# Tuning an antibody Fv against an XRE family regulator

The target, from an XRE family transcriptional regulator of Bacteroidota: MGRKPNYKDEEGLKAFGKRLRELRLEKGVTQESLAYSTDLALSQIGRIERGEIGASISFVFLFASTLGVEPKDFFDFKKESVQK

The starting antibody Fv: VH: DVQLQESGPSLVKPSQTLSLTCSVTGDSVTSLRWSWIRKFPGNRLEYMGYVSYSGRTKYNPSLKSRISITRDTSKNQYYLDLNSVTTEDTATYYCANGMLDYWGQGTLVTVSA VL: DIVLTQSPATLSVTPGNSVSLSCRASQSVHHNLHWYQQKSHESPRLLIKYARKSVSGIPSRFRGRGRGTRFRLSINSVETEDFGMYFCQQNYGDLSTFGGGTKLEIK

Co-folded model of the target and the binder:
């Protein structure tokens, strides 16, 4: 074990998750169908959309191909700087 | 479960507007995407267009100037209006959800003088 | 628009034999390709979603494969209730499209 915790940008994950939900809804895709098509658990889709966990870059590309959007569309948001 | 039911006239005269209603139960017309599809006598399916959860519409380019899809959230219904019909618009019309896994039973609309 | 070309237009088969239906897309739809069956006087019925994913209530003799631009639907040991029209459909583009269909008929 002994490895550093992974970096987690909570604001960024919530913004990504919100975009995933918006694009999924615009394409008429249920969370159940997205989970099935991507071989993720339904709970993992929900947690990603709520920003509770991250998705690998490979899954970002898979979400894009499944939903029929460009990968960049998941990042069409303004990310605020971390406050010090 | 989602259920969809088409309603409207079975006969329309050329140059008139074909107007159909889809009644949705088991889900909200604002929750996802809702579609209209038609099947011509030769068994060819044509996707006509949709209204999305946000109210955005997209139409088949072959129908763009003649088609309108709208919704009424209080009645949980969405609608197809196809203007200036000809006999080539004779088809069975279906409403369906955005994933096309729930379909109405279909309604045959004949365009004839 | 993304054009889907199905072949053959008609496929005659003796019950008990296996068949394979083809769908070709004019551009990549990745795995966003779905298969439907439509019998006379019925609404289309979803058979396979996302190229190869099973659908509840559909017999396991229906199997899909492919990715990108080339897809196939296989029916192992065709049964008499399987005769009818088969359509592929893509939902990758902003507007969905259907293939022209394959009629499966008794030989």

Numbering runs sequentially along each chain. Binder residues are marked VH or VL, and all others belong to the target. Every structure and outcome here is a model's prediction, untested by experiment.

The site has three patches. VH meets helical Leu25, Glu26 and Lys27 and the following loop at Gly28 and Val29. VL CDR2 meets helical Tyr36 and Ser37 and the loop residue Asp39. VL CDR1 and CDR3 cover helical Ser65 and Thr66 and the loop residue Gly68.

Each variant is built on, and compared with, the best design so far, called the parent.

## 1. VH p.Met99Thr / VL p.His30Leu / VL p.Ser54Asp

This variant ranks far lower than the starting design, which remains the parent. There, VH Met99 lies against Val29 and Ser33, VL His30 rests on Ser65, and VL Ser54 hydrogen-bonds to Tyr36. The variant cannot be placed reliably, so its contacts are unknown. Short, branched threonine may lack methionine's reach, but all three patches are altered at once.

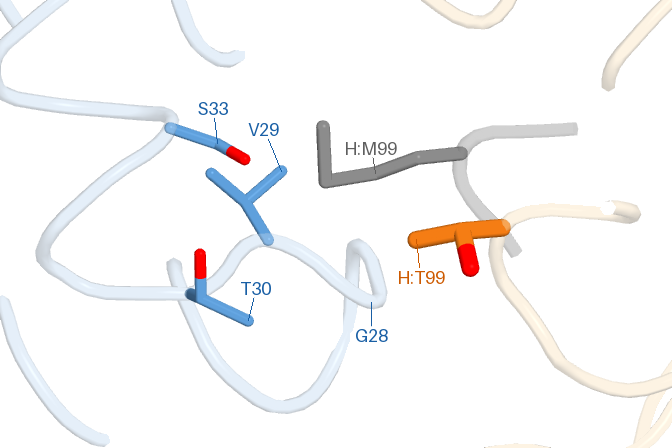
VH p.Met99Thr near Gly28, Val29, Thr30 and Ser33, with the old side chain gray, the new one orange and target residues blue. Each close-up shows one of several predicted models, with close polar atoms joined by dashes; some don't hold up in repeat predictions, and the text doesn't count them.

## 2. VH p.Ser31Arg / VH p.Arg33Asp / VH p.Ser52Phe

These swaps are expected to hurt greatly and are dropped. In the parent, VH Ser31 grazes Leu25, VH Arg33 hydrogen-bonds to the Glu26 backbone, and VH Ser52 also bonds to Glu26. No dependable complex emerges for the variant. Phenylalanine replaces a small hydroxyl with a bulky nonpolar ring beside an acid, a plausible part of the cost.

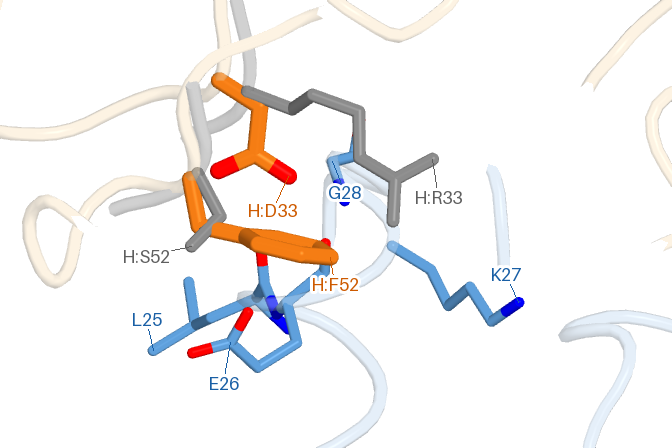
VH p.Arg33Asp / VH p.Ser52Phe overlaid on the parent's pose, near Leu25, Glu26, Lys27 and Gly28.

## 3. VH p.Arg56His / VH p.Met99Val / VL p.Tyr50Leu

The combination is computed to be strongly unfavorable, so the parent stays. VH Arg56 forms a salt bridge with Glu26, VH Met99 covers Val29 and Ser33, and VL Tyr50 spans Ser37 and Thr66. Each replacement is shorter and may leave a gap, although the variant's position is too uncertain to confirm this.

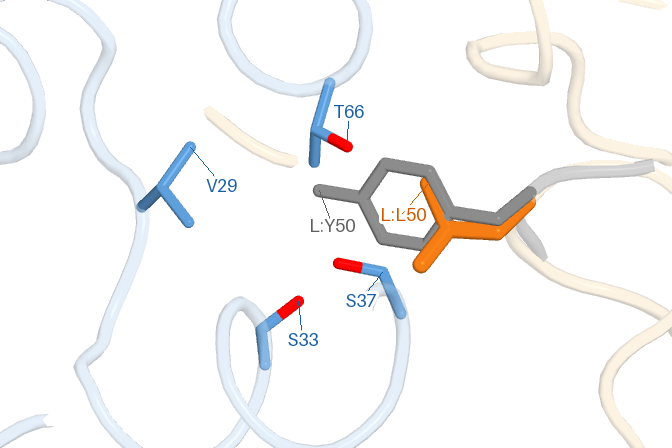
VL p.Tyr50Leu overlaid on the parent's pose, with Val29, Ser33, Ser37 and Thr66.

## 4. VL p.His30Tyr

This variant ranks higher and becomes the parent. Tyrosine rests against Ser65, as histidine does. The new contacts appear on the other chain, where VH Leu32 reaches Thr30 and VH Met99 reaches Gly28. The larger ring may seat the whole Fv a little differently, since the local contact alone does not explain the gain.

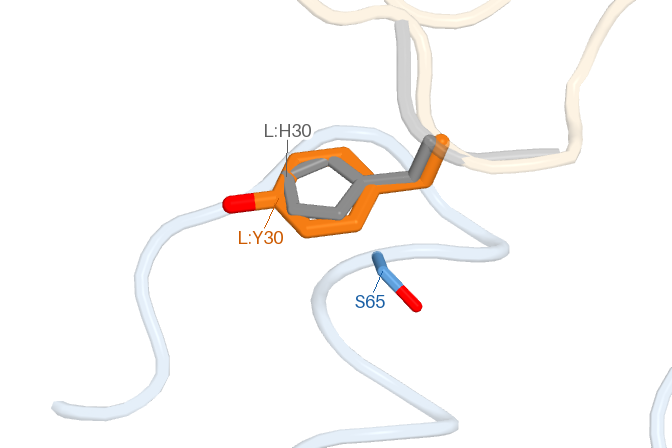
VL p.His30Tyr beside Ser65.

## 5. VL p.Tyr30His / VL p.Arg52Ser / VL p.Asp94Tyr

Together these are expected to hurt badly, and none is kept. In the parent, VL Tyr30 leans on Ser65, VL Arg52 has no lasting target contact, and VL Asp94, salt-bridged to Lys27 in the starting design, now only brushes it. The variant has no trustworthy placement. Undoing the previous gain probably contributes, but the share of the other swaps is unknown.

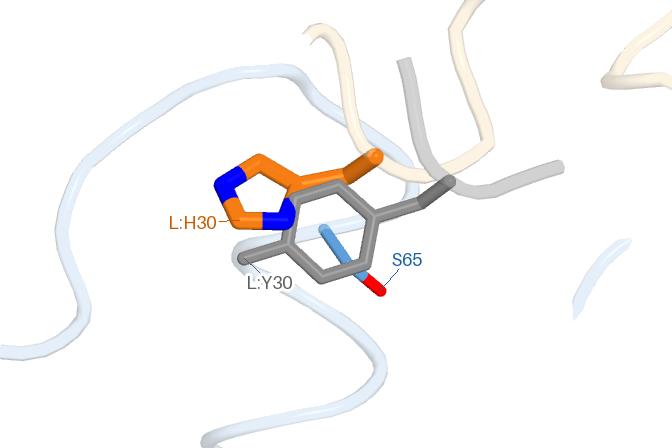
VL p.Tyr30His beside Ser65.

## 6. VH p.Tyr53Thr / VL p.His31Asn / VL p.Tyr92Glu

The variant ranks far lower and is set aside. Three rings leave the interface: VH Tyr53 over Leu25 and Glu26, VL His31 hydrogen-bonded to Thr66, and VL Tyr92 over Ser65 and Gly68. The new contacts cannot be resolved. Threonine, asparagine and glutamate all lack the broad face of a ring, so lost packing is a reasonable inference.

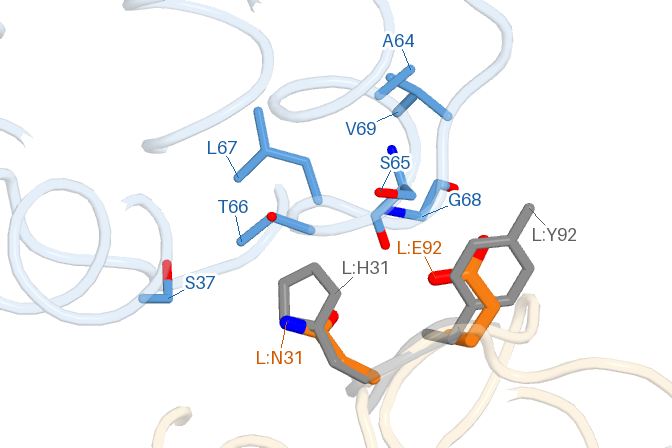
VL p.Tyr92Glu / VL p.His31Asn overlaid on the parent's pose, near Ser37, Ser65, Thr66 and Gly68.

## 7. VH p.Ser52Lys / VL p.Lys53Arg / VL p.Tyr92Ser

This set is computed to be highly unfavorable, leaving the parent unchanged. VL Lys53 lies along Tyr36 and Ser37, bonds to the Tyr36 backbone and pairs with Asp39. Arginine keeps that charge but changes the shape. The variant also replaces the VH Ser52 hydroxyl at Glu26 and the VL Tyr92 ring at Ser65 and Gly68. Without a reliable complex, these effects cannot be separated.

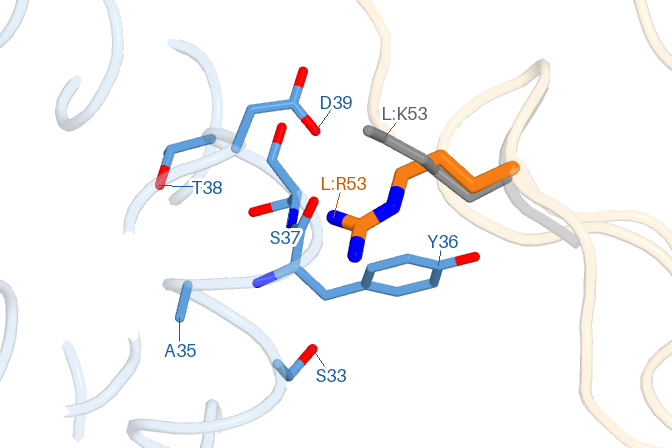
VL p.Lys53Arg overlaid on the parent's pose, near Tyr36, Ser37 and Asp39.

## 8. VH p.Arg33Ala / VH p.Asp101Glu / VL p.Lys49Leu

These swaps are expected to help, and all three pass into the new parent. VH Ala33 gives up arginine's bond to the Glu26 backbone and its packing against Lys27, merely skimming Leu25, Glu26 and Gly28. The longer VH Glu101 just reaches Ser33. In the framework, VL Leu49 trades lysine's packing against Tyr36 for light contact with Ser33 and Tyr36.

Elsewhere, VL Asn32 gains a hydrogen bond to the Ser65 backbone and VL Tyr50 gains one to the Thr66 backbone. Trimming long, charged side chains may let VL settle closer, though no single swap can take the credit.

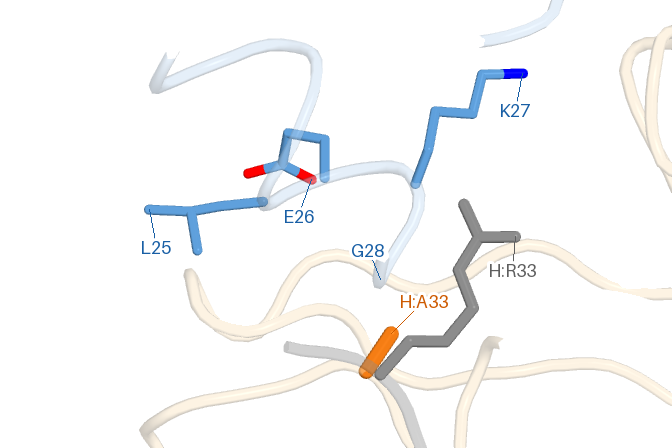
VH p.Arg33Ala beside Leu25, Glu26, Lys27 and Gly28.

## 9. VH p.Tyr50Ser / VH p.Ser52Leu / VL p.Tyr92Trp

This variant ranks lower and is not retained. VH Leu52 still touches Glu26 but cannot supply serine's hydrogen bond, and VH Ser50 loses tyrosine's faint contact there. VL Trp92 covers Ser65 and Gly68 as tyrosine does. VH Lys58 also comes near the like-charged Lys27. The missing bond and this possible repulsion may account for the decline.

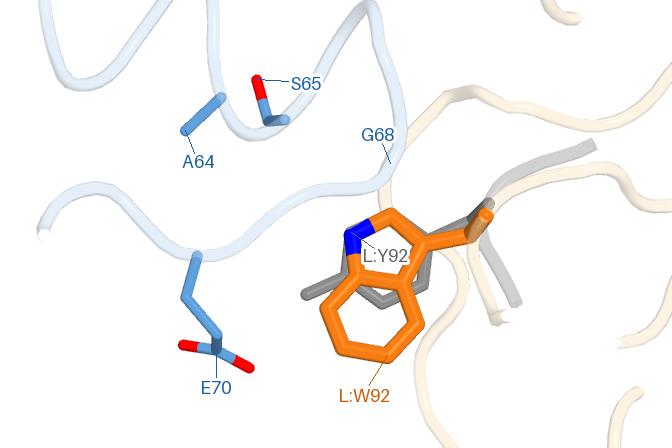
VL p.Tyr92Trp with Ala64, Ser65, Gly68 and Glu70.

## 10. VH p.Tyr50Lys / VH p.Tyr53Arg / VH p.Arg56His

The trio is expected to hurt severely, so the parent stands. All three positions border Glu26: VH Tyr50 marginally, VH Tyr53 with a ring that also covers Leu25, and VH Arg56 through a salt bridge. The variant finds no convincing placement. Putting new positive side chains near this acid apparently does not make up for what is removed.

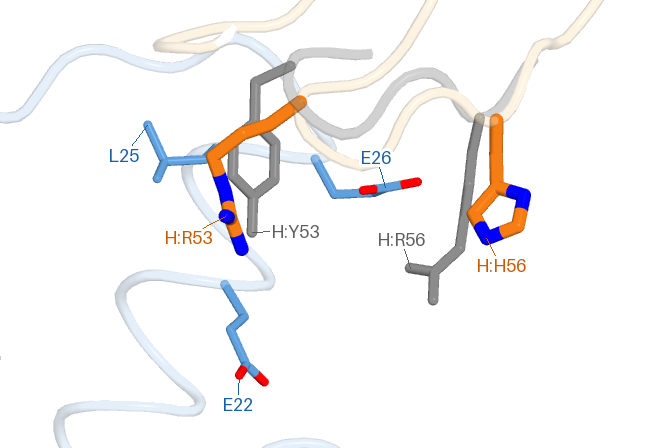
VH p.Tyr53Arg / VH p.Arg56His near Glu22, Leu25 and Glu26.

## 11. VH p.Tyr50Leu / VH p.Tyr53Phe / VH p.Arg56Lys

These swaps are computed to be unfavorable and are discarded. VH Phe53 preserves the packing over Leu25 and Glu26, and VH Leu50 remains marginal. VH Lys56 only grazes Glu26, losing the salt bridge, while VH Lys58 again approaches Lys27. A poorer arrangement of charges may contribute, but this variant isolates no cause.

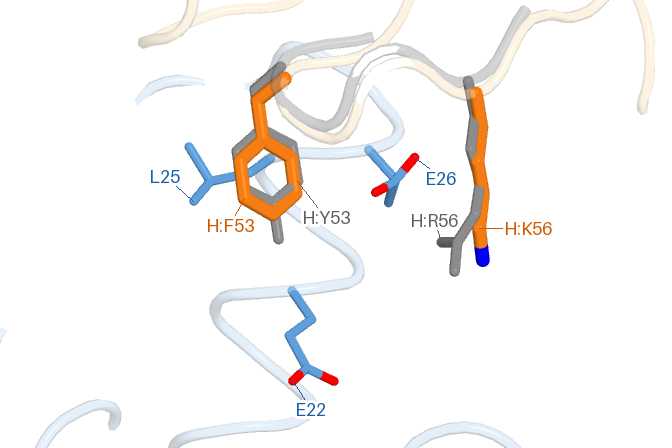
VH p.Tyr53Phe / VH p.Arg56Lys near Glu22, Leu25 and Glu26.

## 12. VH p.Arg56Asn

The swap is computed to be about neutral, and the parent keeps arginine. The salt bridge to Glu26 gives way to a glancing contact, and VL Ser54 loses a hydrogen bond to Tyr36. The bridge therefore seems dispensable, perhaps because water competes for these charges. Its loss alone is unlikely to explain variants 3, 10 and 11.

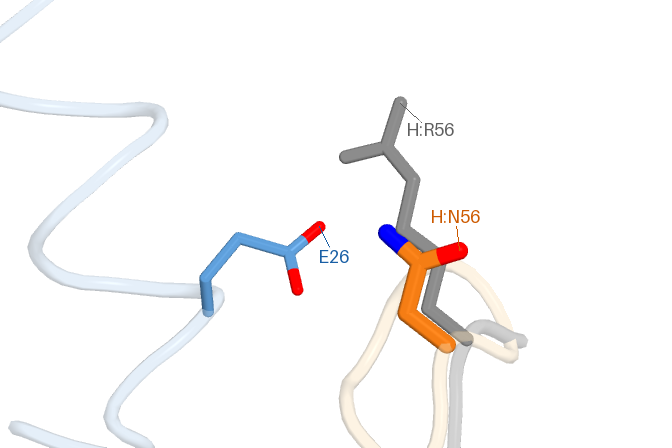
VH p.Arg56Asn beside Glu26.

## 13. VL p.Tyr92His

Histidine here is expected to hurt, so tyrosine stays. The smaller ring still meets Ser65 and Gly68 and adds a hydrogen bond to the Ser65 backbone, while VL Asn32 gains packing against Thr66. However, VL Tyr50 loses its bond to the Thr66 backbone, and VL Lys53 its packing against Ser37. The local gain appears to be outweighed by losses nearby.

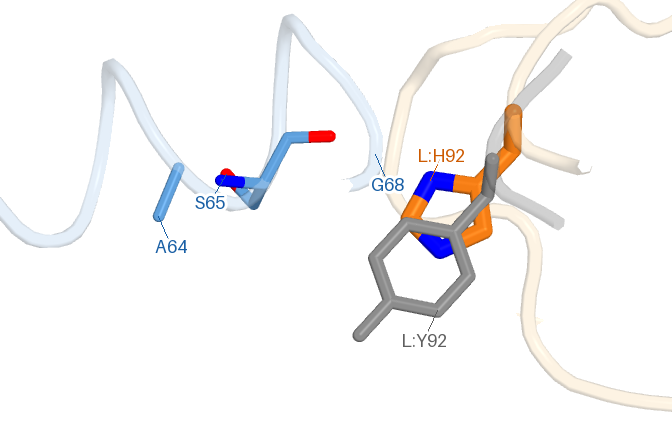
VL p.Tyr92His with Ala64, Ser65 and Gly68.

## 14. VH p.Ser31Leu

This variant ranks about level with the parent and is not adopted. Serine only brushes Leu25, and leucine makes no persistent target contact. The position probably lies too far out on the rim for extra hydrophobic surface to matter.

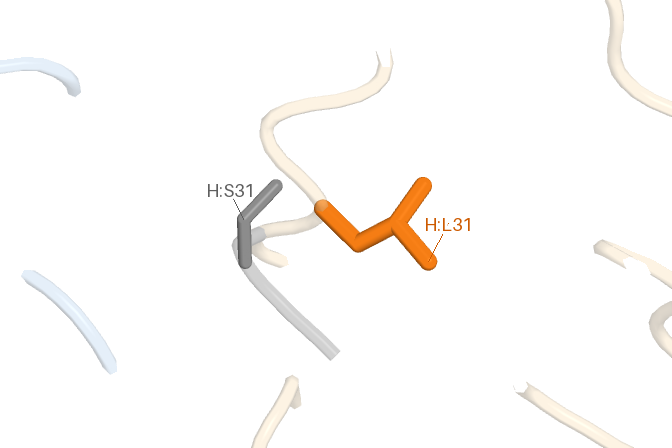
VH p.Ser31Leu, with no target residue close enough to be drawn.

## 15. VH p.Gly98Arg / VL p.Tyr30Phe / VL p.Asp94Ser

The combination is computed to be favorable and is carried forward. Where VH Gly98 scarcely reaches Gly28, arginine lies against Lys27 and hydrogen-bonds to its backbone, despite their like charges. VL Phe30 keeps the Ser65 contact without a hydroxyl, and VL Ser94 gives up aspartate's faint contact with Lys27. The arginine's new interactions plausibly outweigh the repulsion, although its contribution is not isolated.

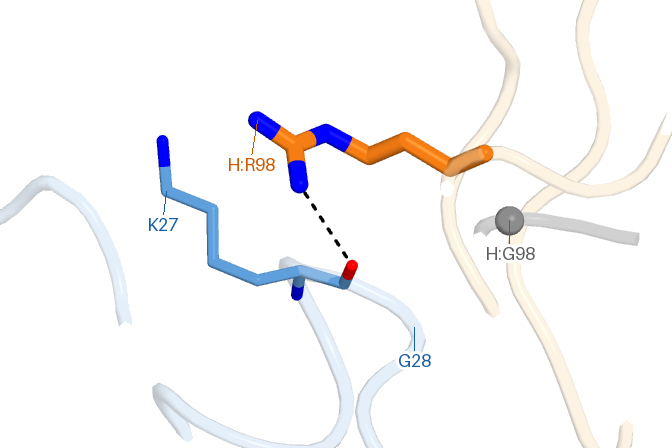
VH p.Gly98Arg beside Lys27 and Gly28.

## The resulting design

Variant 15 is the best overall and ranks far higher than the start, with moderate confidence in its predicted interface. It carries VH p.Arg33Ala / VH p.Gly98Arg / VH p.Asp101Glu / VL p.His30Phe / VL p.Lys49Leu / VL p.Asp94Ser.

Its sequence: VH: DVQLQESGPSLVKPSQTLSLTCSVTGDSVTSLAWSWIRKFPGNRLEYMGYVSYSGRTKYNPSLKSRISITRDTSKNQYYLDLNSVTTEDTATYYCANRMLEYWGQGTLVTVSA VL: DIVLTQSPATLSVTPGNSVSLSCRASQSVFHNLHWYQQKSHESPRLLILYARKSVSGIPSRFRGRGRGTRFRLSINSVETEDFGMYFCQQNYGSLSTFGGGTKLEIK

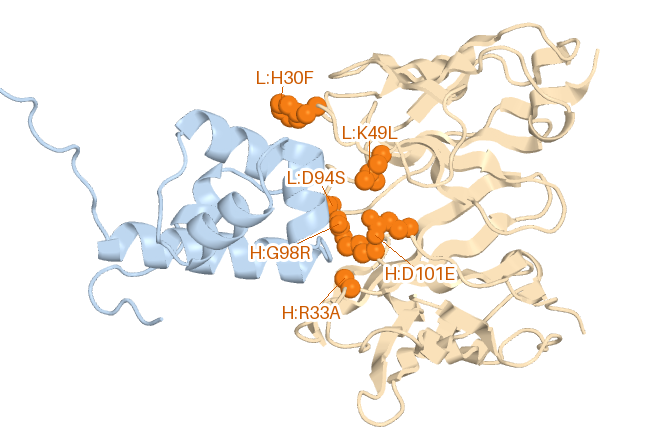
The whole final complex, with the target pale blue, the binder pale orange and side chains that differ from the start as orange spheres.

## What this target wants from a binder

Around Leu25 to Val29, the predictions favor small hydroxyls at VH 52 and VH 54 to bond with Glu26, an aromatic ring at VH 53, and methionine at VH 99. The best design pairs alanine at VH 33 with arginine at VH 98, which reaches the Lys27 backbone.

At Tyr36, Ser37 and Asp39, they favor VL Lys53 and VL Ser54, with VL Tyr50 bridging to Thr66. Around Ser65 to Gly68, they favor tyrosine or phenylalanine at VL 30, tyrosine at VL 92, and hydrogen bonds from VL His31 and VL Asn32. Across the site, the recurring pattern is rings lying on small residues and polar groups reaching the target's backbone.

The predictions argue against histidine at VL 92 and, less certainly because the swaps come in groups, against bulk at VH 52, short branched residues at VH 99 and removal of the well-packed rings. Neither a salt bridge from VH 56 nor a hydrophobic side chain at VH 31 is expected to add much.